Q: The target is a Knr4/Smi1-like domain-containing protein, or possibly one domain of it: MDLVNHLLHDVKPSLSTHDLQQLNTAWGATKEDVDLLQLAYPHCPTSLISLLEKVDGTYHRDYGNNKIAVYMLGSGDKDIEYPYYLLSIQQMLHSSKEEEDISYLLEEGDDEAVDSQINSEGLLPGTYIHFSDCMNNGGTSRLFIDFNPSHEGVSGQIIRFFHDPDEYKVIANSFDEYLQQLIDNVFAFLKEEEE

The starting binder is a nanobody: QVQLVETGGGLVQPGGSLRLSCTASGFKFEYYPMNWVRQAPGKGLEWLSLIGALDGPTSYADSVKGRFTISRDNAKNTLYLQMNSLQPDDTAVYFCARFSFPILFLDLEGLDHWGQGTQVTVSS

In silico complex, binder last:
Amino acid sequence: MDLVNHLLHDVKPSLSTHDLQQLNTAWGATKEDVDLLQLAYPHCPTSLISLLEKVDGTYHRDYGNNKIAVYMLGSGDKDIEYPYYLLSIQQMLHSSKEEEDISYLLEEGDDEAVDSQINSEGLLPGTYIHFSDCMNNGGTSRLFIDFNPSHEGVSGQIIRFFHDPDEYKVIANSFDEYLQQLIDNVFAFLKEEEE
Amino acid sequence: QVQLVETGGGLVQPGGSLRLSCTASGFKFEYYPMNWVRQAPGKGLEWLSLIGALDGPTSYADSVKGRFTISRDNAKNTLYLQMNSLQPDDTAVYFCARFSFPILFLDLEGLDHWGQGTQVTVSS
Repeated sequence: MDLVNHLLHDVKPSLSTHDLQQLNTAWGATKEDVDLLQLAYPHCPTSLISLLEKVDGTYHRDYGNNKIAVYMLGSGDKDIEYPYYLLSIQQMLHSSKEEEDISYLLEEGDDEAVDSQINSEGLLPGTYIHFSDCMNNGGTSRLFIDFNPSHEGVSGQIIRFFHDPDEYKVIANSFDEYLQQLIDNVFAFLKEEEE
Repeated sequence: QVQLVETGGGLVQPGGSLRLSCTASGFKFEYYPMNWVRQAPGKGLEWLSLIGALDGPTSYADSVKGRFTISRDNAKNTLYLQMNSLQPDDTAVYFCARFSFPILFLDLEGLDHWGQGTQVTVSS
């Protein structure tokens, strides 16, 4: 079973009945959208493409008459773990147009707030894919695939912006490693507190 | 400031070849998909070709497929168009152009910065 099929097979037992029913209404991205993503990001991981070809996002997505909002991803930080949505290709393309300015964290001289694998110029348009959001702590935490790392980093590394206190950390060195971490953690981050 | 400057146009006989260059400055050229577009006398804009970011894929309009080749040299911030088997109806002003983000459709309205163009004239 390939990695994406493994991820999708293993996430389903961790979802509530309602969320599973919602996820089951989803379908994959159009060929046109996949082509746009690859045009802008030729080094986009094949596993991300494969995932999007099966589920084109879970963040307030309309699939026919069904509107869904399903957490299916996590941050890979075992100490502070929040569930994340998968963005659609169109959401990724819209959101990845912005610069992620990290200069305010660097000016304070706190190397622990910004991972040394991250380019000190920040995340510039065209150099990253914003693929996932989490709404917590009165703001938005985000996940990125970074194609323009510092000399200490790796192209394709996964960055988490964590809101409050603000930090940018490399949480995996590839999208495949990131997906494997979610599988290995048995999707514990999707198990919500009792109502 | 974003700048795009085309060079390499001129007069050529039918069946001839030309190579156009487009030198870019003021942005991180390698991360932007790039395009060639032309405008023949008295006609509208005609999209010709694109090349994706980095070493990304290429695409061509049917009118030039097999005769024109788009390429880029990211170290030199330069886009190229090799034009072979030129015919009189290839006579036009040729522009290079950059996509803005987000790239939502492959159409001319998504091109935010254009060069001033270079004239190509194919005549006996």

Where do they meet?

A: The site includes helical target residues around Leu39 and Leu93, and loops around Pro42, Gly126 and Phe147. Numbering runs sequentially along each chain, without an antibody scheme. All structures and changes in binding here come from computation, not measurement.

Q: What does alanine in place of Phe101 do? That ring, in the binder's CDR3, rests against target Gly126.

A: Predicted affinity is about unchanged, so the starting design remains the baseline. The alanine meets target Pro125, and neighbouring contacts shift. The ring appears dispensable.

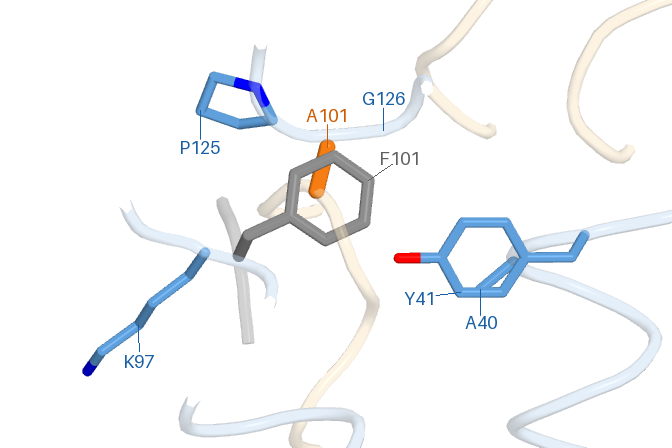
Alanine in place of Phe101 near target Pro125 and Gly126, with the old side chain gray, the new one orange and target residues blue. In every panel, a dashed line is a polar contact in that particular model; some don't hold up in repeat predictions, and the text doesn't count them.

Q: And leucine in place of the same Phe101?

A: That is predicted to impair binding. The mutant has no reliable placement on the target, so contacts cannot say why.

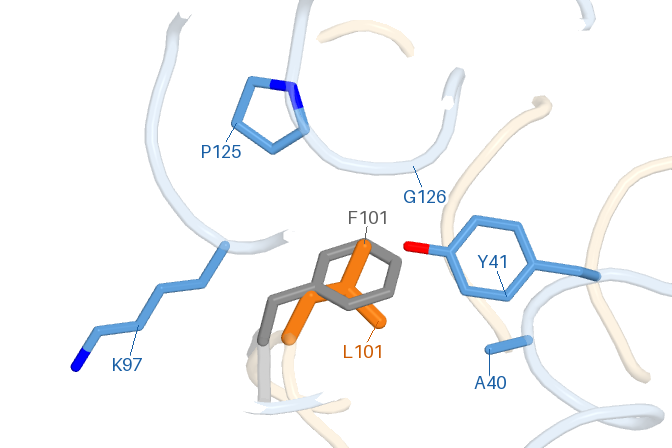
Leucine in place of Phe101, near target Lys97, Pro125 and Gly126.

Q: What about alanine in place of Phe101 together with phenylalanine in place of Tyr31, a CDR1 residue touching target Gly126 and Thr127?

A: Predicted affinity rises sharply, and this mutant becomes the baseline. Phe31 keeps those contacts and adds target Phe147 and Asn148, although binder Pro33 loses its packing against target Leu39, and binder Ala53 its backbone hydrogen bond there. Since Ala101 alone changes little, Phe31 probably drives the gain. Without the hydroxyl, the ring may settle more easily beside Phe147.

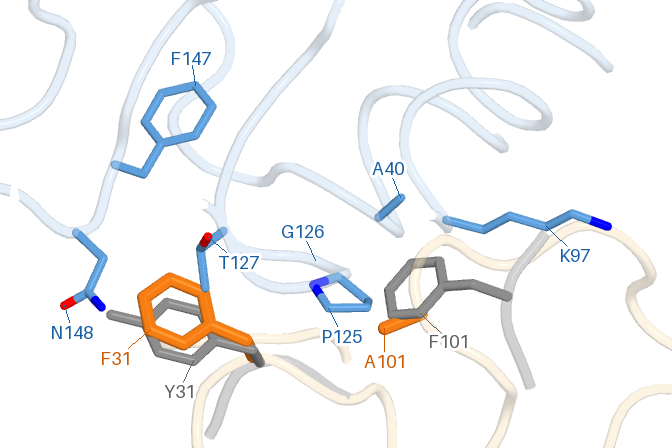
Phenylalanine in place of Tyr31 and alanine in place of Phe101, with target Gly126, Thr127, Phe147 and Asn148.

Q: From there, what about glutamine in place of Phe31, which spans those two target loops?

A: A large loss is predicted, and the binding position is uncertain. A flexible, polar amide is probably a poor substitute for the ring.

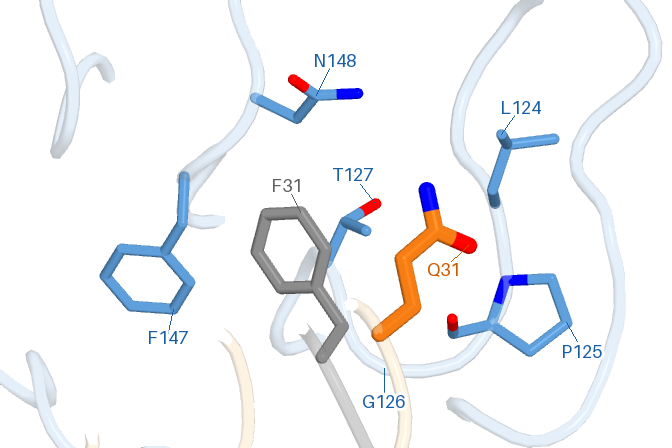
Glutamine in place of Phe31, near target Thr127 and Phe147.

Q: Binder Ala101 only grazes target Lys97, Pro125 and Gly126. How does leucine fare in its place?

A: This mutant is expected to be a weaker binder. Leucine adds no packing of its own. Pro33 and Ala53 regain their contacts with target Leu39, but Phe31 loses target Phe147, and binder Pro102 loses target Tyr41 and Ser96. Leucine's branched shape may be the problem, since the larger phenylalanine is tolerated here.

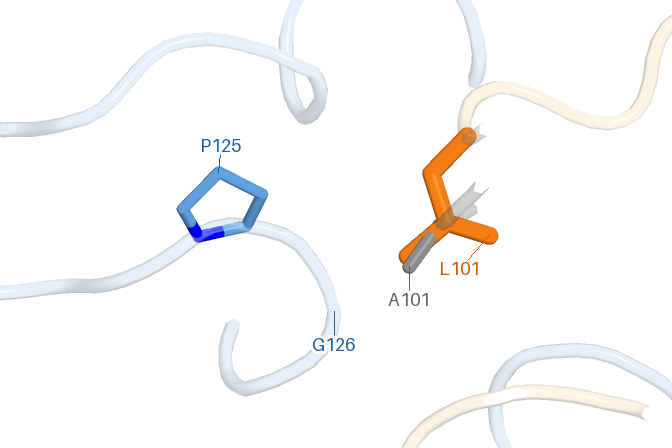
Leucine in place of Ala101, beside target Pro125 and Gly126.

Q: And threonine in place of Phe31, the ring against target Phe147?

A: Predicted affinity falls steeply, with no dependable bound structure. Threonine is probably too short and polar to cover the same surface.

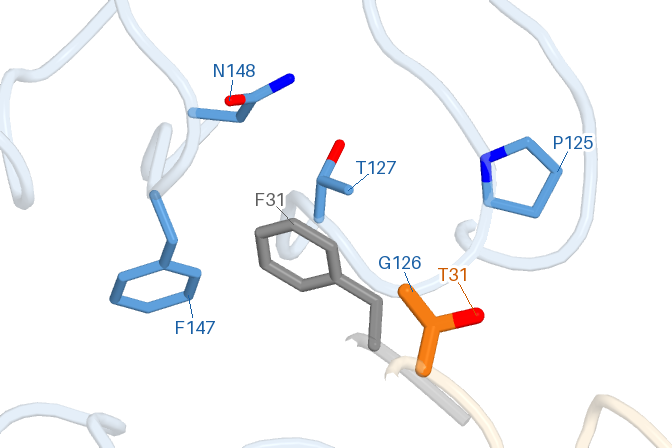
Threonine in place of Phe31, near target Gly126 and Phe147.

Q: Suppose histidine in place of Phe31 comes with leucine in place of Gly52, a CDR2 residue that just brushes target Leu39.

A: The pair is predicted to impair binding greatly, and no clear arrangement emerges. Histidine's polarity or leucine's bulk could be responsible.

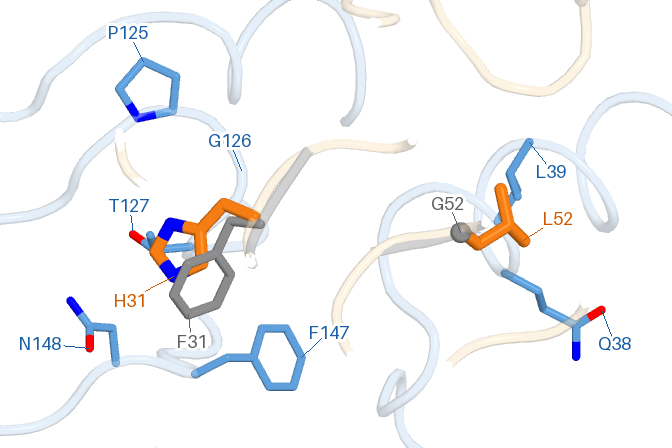
Histidine in place of Phe31 and leucine in place of Gly52, overlaid on the baseline pose near target Leu39 and Phe147.

Q: What about tryptophan in place of Pro33 in CDR1, plus aspartate in place of Ala101? They lightly touch target Leu39 and the Gly126 area, respectively.

A: The mutant is expected to be a much weaker binder, and its contacts are unresolved. Tryptophan may crowd the helix, or aspartate may bury a charge, but the effects cannot be separated.

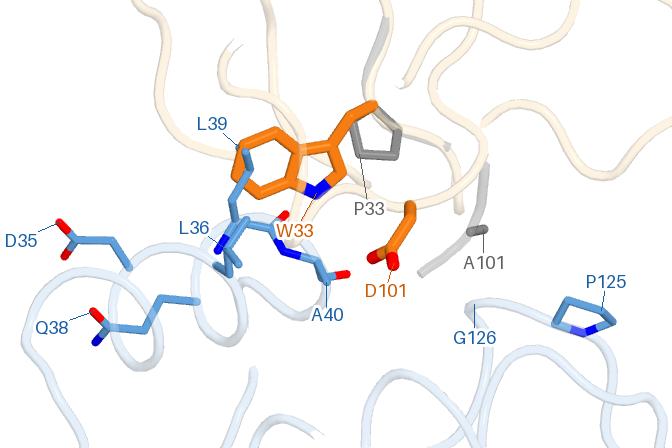
Tryptophan in place of Pro33 and aspartate in place of Ala101, overlaid on the baseline pose near target Leu39 and Gly126.

Q: Gly56 in CDR2 skims target Pro42. What happens with asparagine in its place?

A: Predicted affinity falls a long way, and the nanobody cannot be placed reliably. The loop may need glycine's small size or backbone freedom.

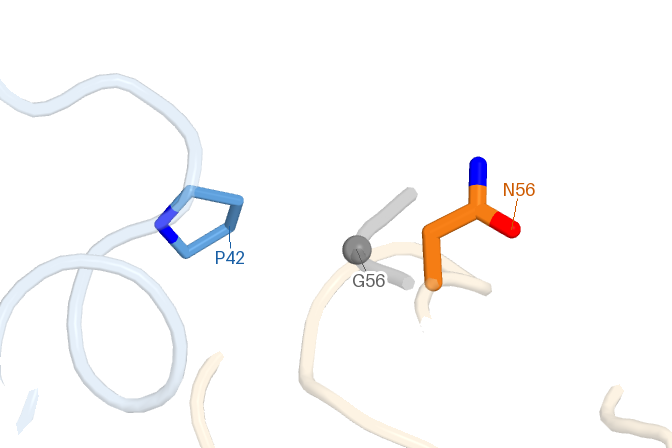
Asparagine in place of Gly56, beside target Pro42.

Q: How about proline in place of Phe31, with phenylalanine in place of Leu106, a CDR3 residue lying against target Leu36?

A: That brings a large predicted loss, without a trustworthy pose. Proline removes the ring contacts and constrains CDR1, which could matter, though Phe106 may also fit poorly.

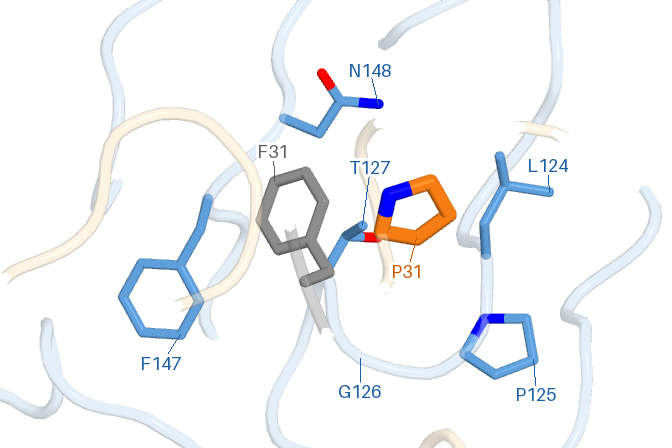
Proline in place of Phe31, near target Thr127, Phe147 and Asn148.

Q: And tyrosine in place of Phe31, with methionine in place of Pro57, which sits in CDR2 at the fringe of target Leu39?

A: This is predicted to impair binding severely. Tyr31 keeps target Gly126 and Thr127 but loses Phe147 and Asn148. Met57 hardly reaches Leu39, and binder Asp55 loses a hydrogen bond to target His43. That fits an unwelcome hydroxyl, although methionine may contribute.

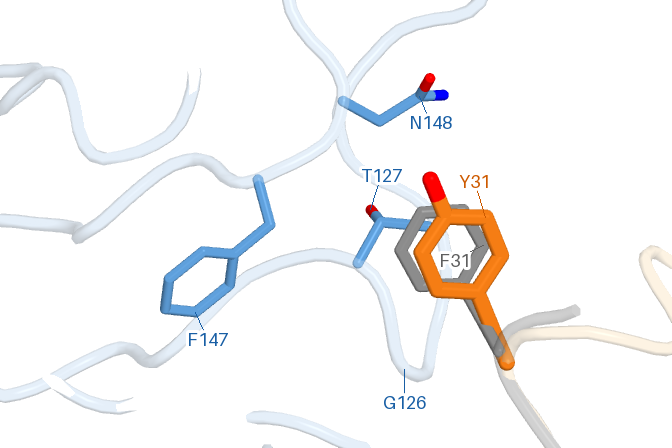
Tyrosine in place of Phe31, with target Gly126, Thr127, Phe147 and Asn148.

Q: What if tyrosine in place of Phe31 is paired instead with phenylalanine in place of Leu106, next to target Leu36?

A: Predicted affinity again falls sharply, this time with no well-defined interface. The hydroxyl is a plausible cause, but neither replacement is isolated.

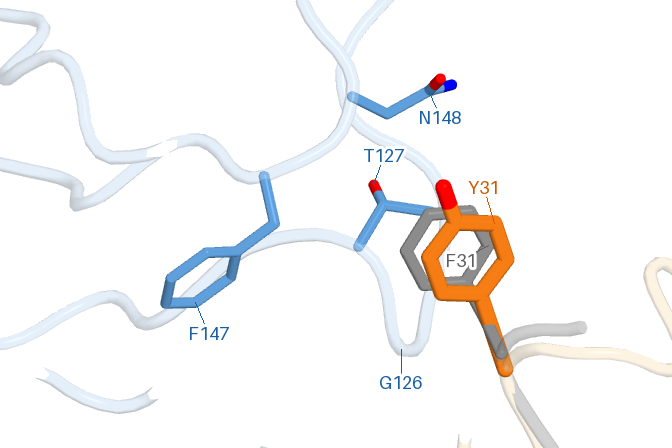
Tyrosine in place of Phe31, near target Phe147 and Asn148.

Q: Consider arginine in place of Gly52 and leucine in place of Pro57. Both old residues have only marginal contact with target Leu39.

A: A far weaker binder is expected, with uncertain geometry. Arginine may not fit where glycine does, and losing proline may loosen CDR2.

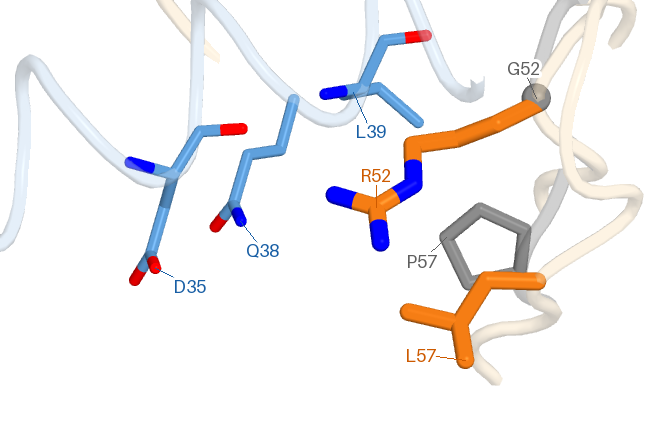
Arginine in place of Gly52 and leucine in place of Pro57, overlaid on the baseline pose by target Asp35, Gln38 and Leu39.

Q: What does lysine in place of Tyr32 do? This CDR1 tyrosine scarcely meets target Pro125.

A: The predicted loss is large. Lysine makes the same faint contact. Pro33 and Ala53 regain target Leu39, while binder Ile103 loses it and Pro102 loses target Tyr41 and Ser96. Perhaps the tyrosine helps position CDR3.

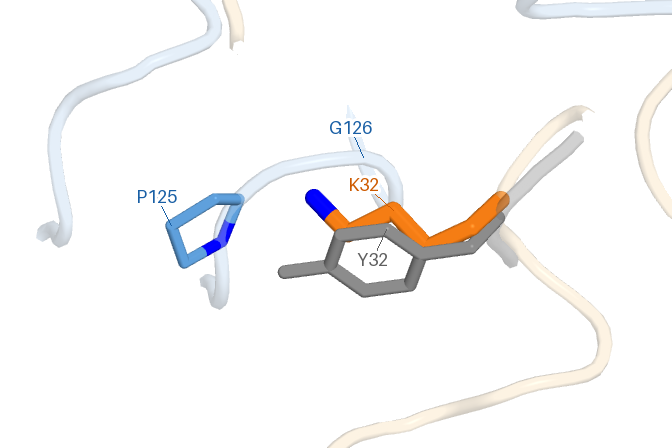
Lysine in place of Tyr32, beside target Pro125 and Gly126.

Q: And aspartate in place of Gly56, near target Pro42, with leucine in place of Ile103, which contacts target Leu36 and Leu39?

A: Together they are predicted to impair binding heavily, leaving no credible pose. Given the asparagine result, losing Gly56 may be enough, so leucine's effect is unknown.

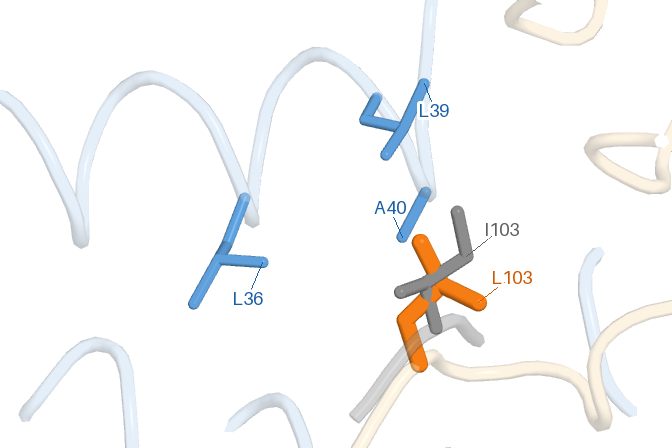
Leucine in place of Ile103, with target Leu36, Leu39 and Ala40.

Q: What about isoleucine in place of Gly52, by target Leu39, and alanine in place of Pro102, which nestles among target Tyr41, Leu93, Ser96 and Lys97?

A: Predicted affinity falls greatly, and the new contacts are unclear. Isoleucine may crowd CDR2, while alanine offers less packing surface and rigidity than proline.

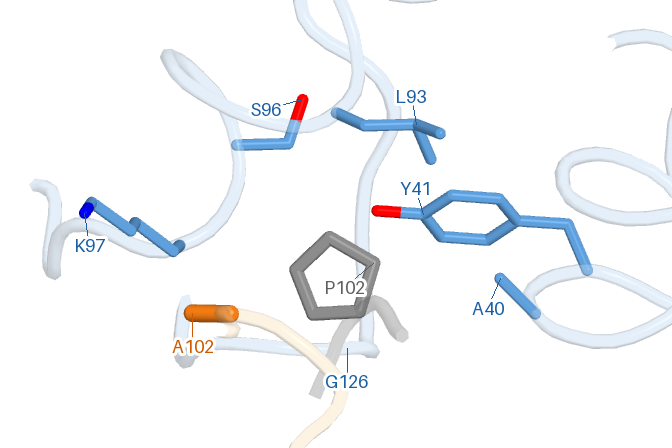
Alanine in place of Pro102, overlaid on the baseline pose among target Tyr41, Leu93, Ser96 and Lys97.

Q: And proline in place of Ile103, the CDR3 residue against target Leu36 and Leu39?

A: That is predicted to improve binding, and the mutant becomes the baseline. Pro103 contacts target Leu36 and Ala40. Binder Ala101 gains a backbone hydrogen bond to target Gly126, Ala53 recovers its bond to target Leu39, and Pro33 packs there again, though Phe31 loses target Phe147. Two consecutive prolines may hold CDR3 in a shape that suits the site.

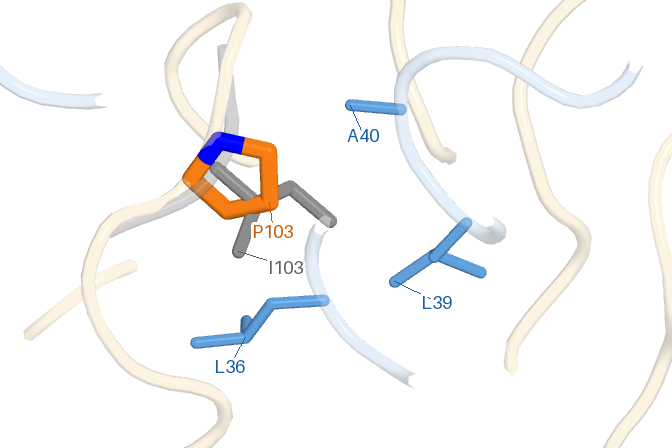
Proline in place of Ile103, with target Leu36, Leu39 and Ala40.

Q: Which design comes out best overall?

A: The one carrying Phe31, Ala101 and Pro103: QVQLVETGGGLVQPGGSLRLSCTASGFKFEFYPMNWVRQAPGKGLEWLSLIGALDGPTSYADSVKGRFTISRDNAKNTLYLQMNSLQPDDTAVYFCARFSAPPLFLDLEGLDHWGQGTQVTVSS

It is expected to be a much stronger binder than the starting design, with moderate confidence in its modelled interface.

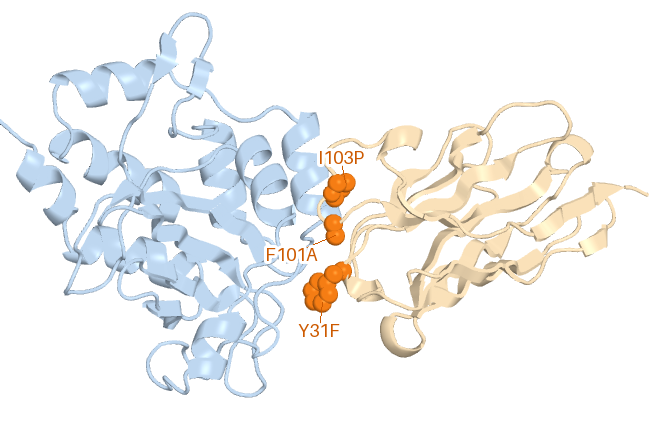
The final complex, with the target pale blue, the binder pale orange and the side chains of Phe31, Ala101 and Pro103 as orange spheres.

Q: So what does this target want from a binder?

A: The predictions favor a nonpolar aromatic ring at binder position 31, against target Gly126, Thr127 and Asn148. In CDR3, alanine suffices at 101, followed by prolines at 102 and 103, with Leu104 and Leu106 adding hydrophobic contact with the target helices. The model also has polar links whose importance is untested: binder Lys28, Asp55 and Ser100 to target Glu121, His43 and Lys97, respectively.

The predictions disfavor polar residues at 31, leucine at 101, lysine at 32 and asparagine at 56, so even residues with little direct contact can matter. Keeping Pro33, Gly52, Pro57, Pro102 and Leu106 also looks prudent, though that evidence comes only from paired replacements.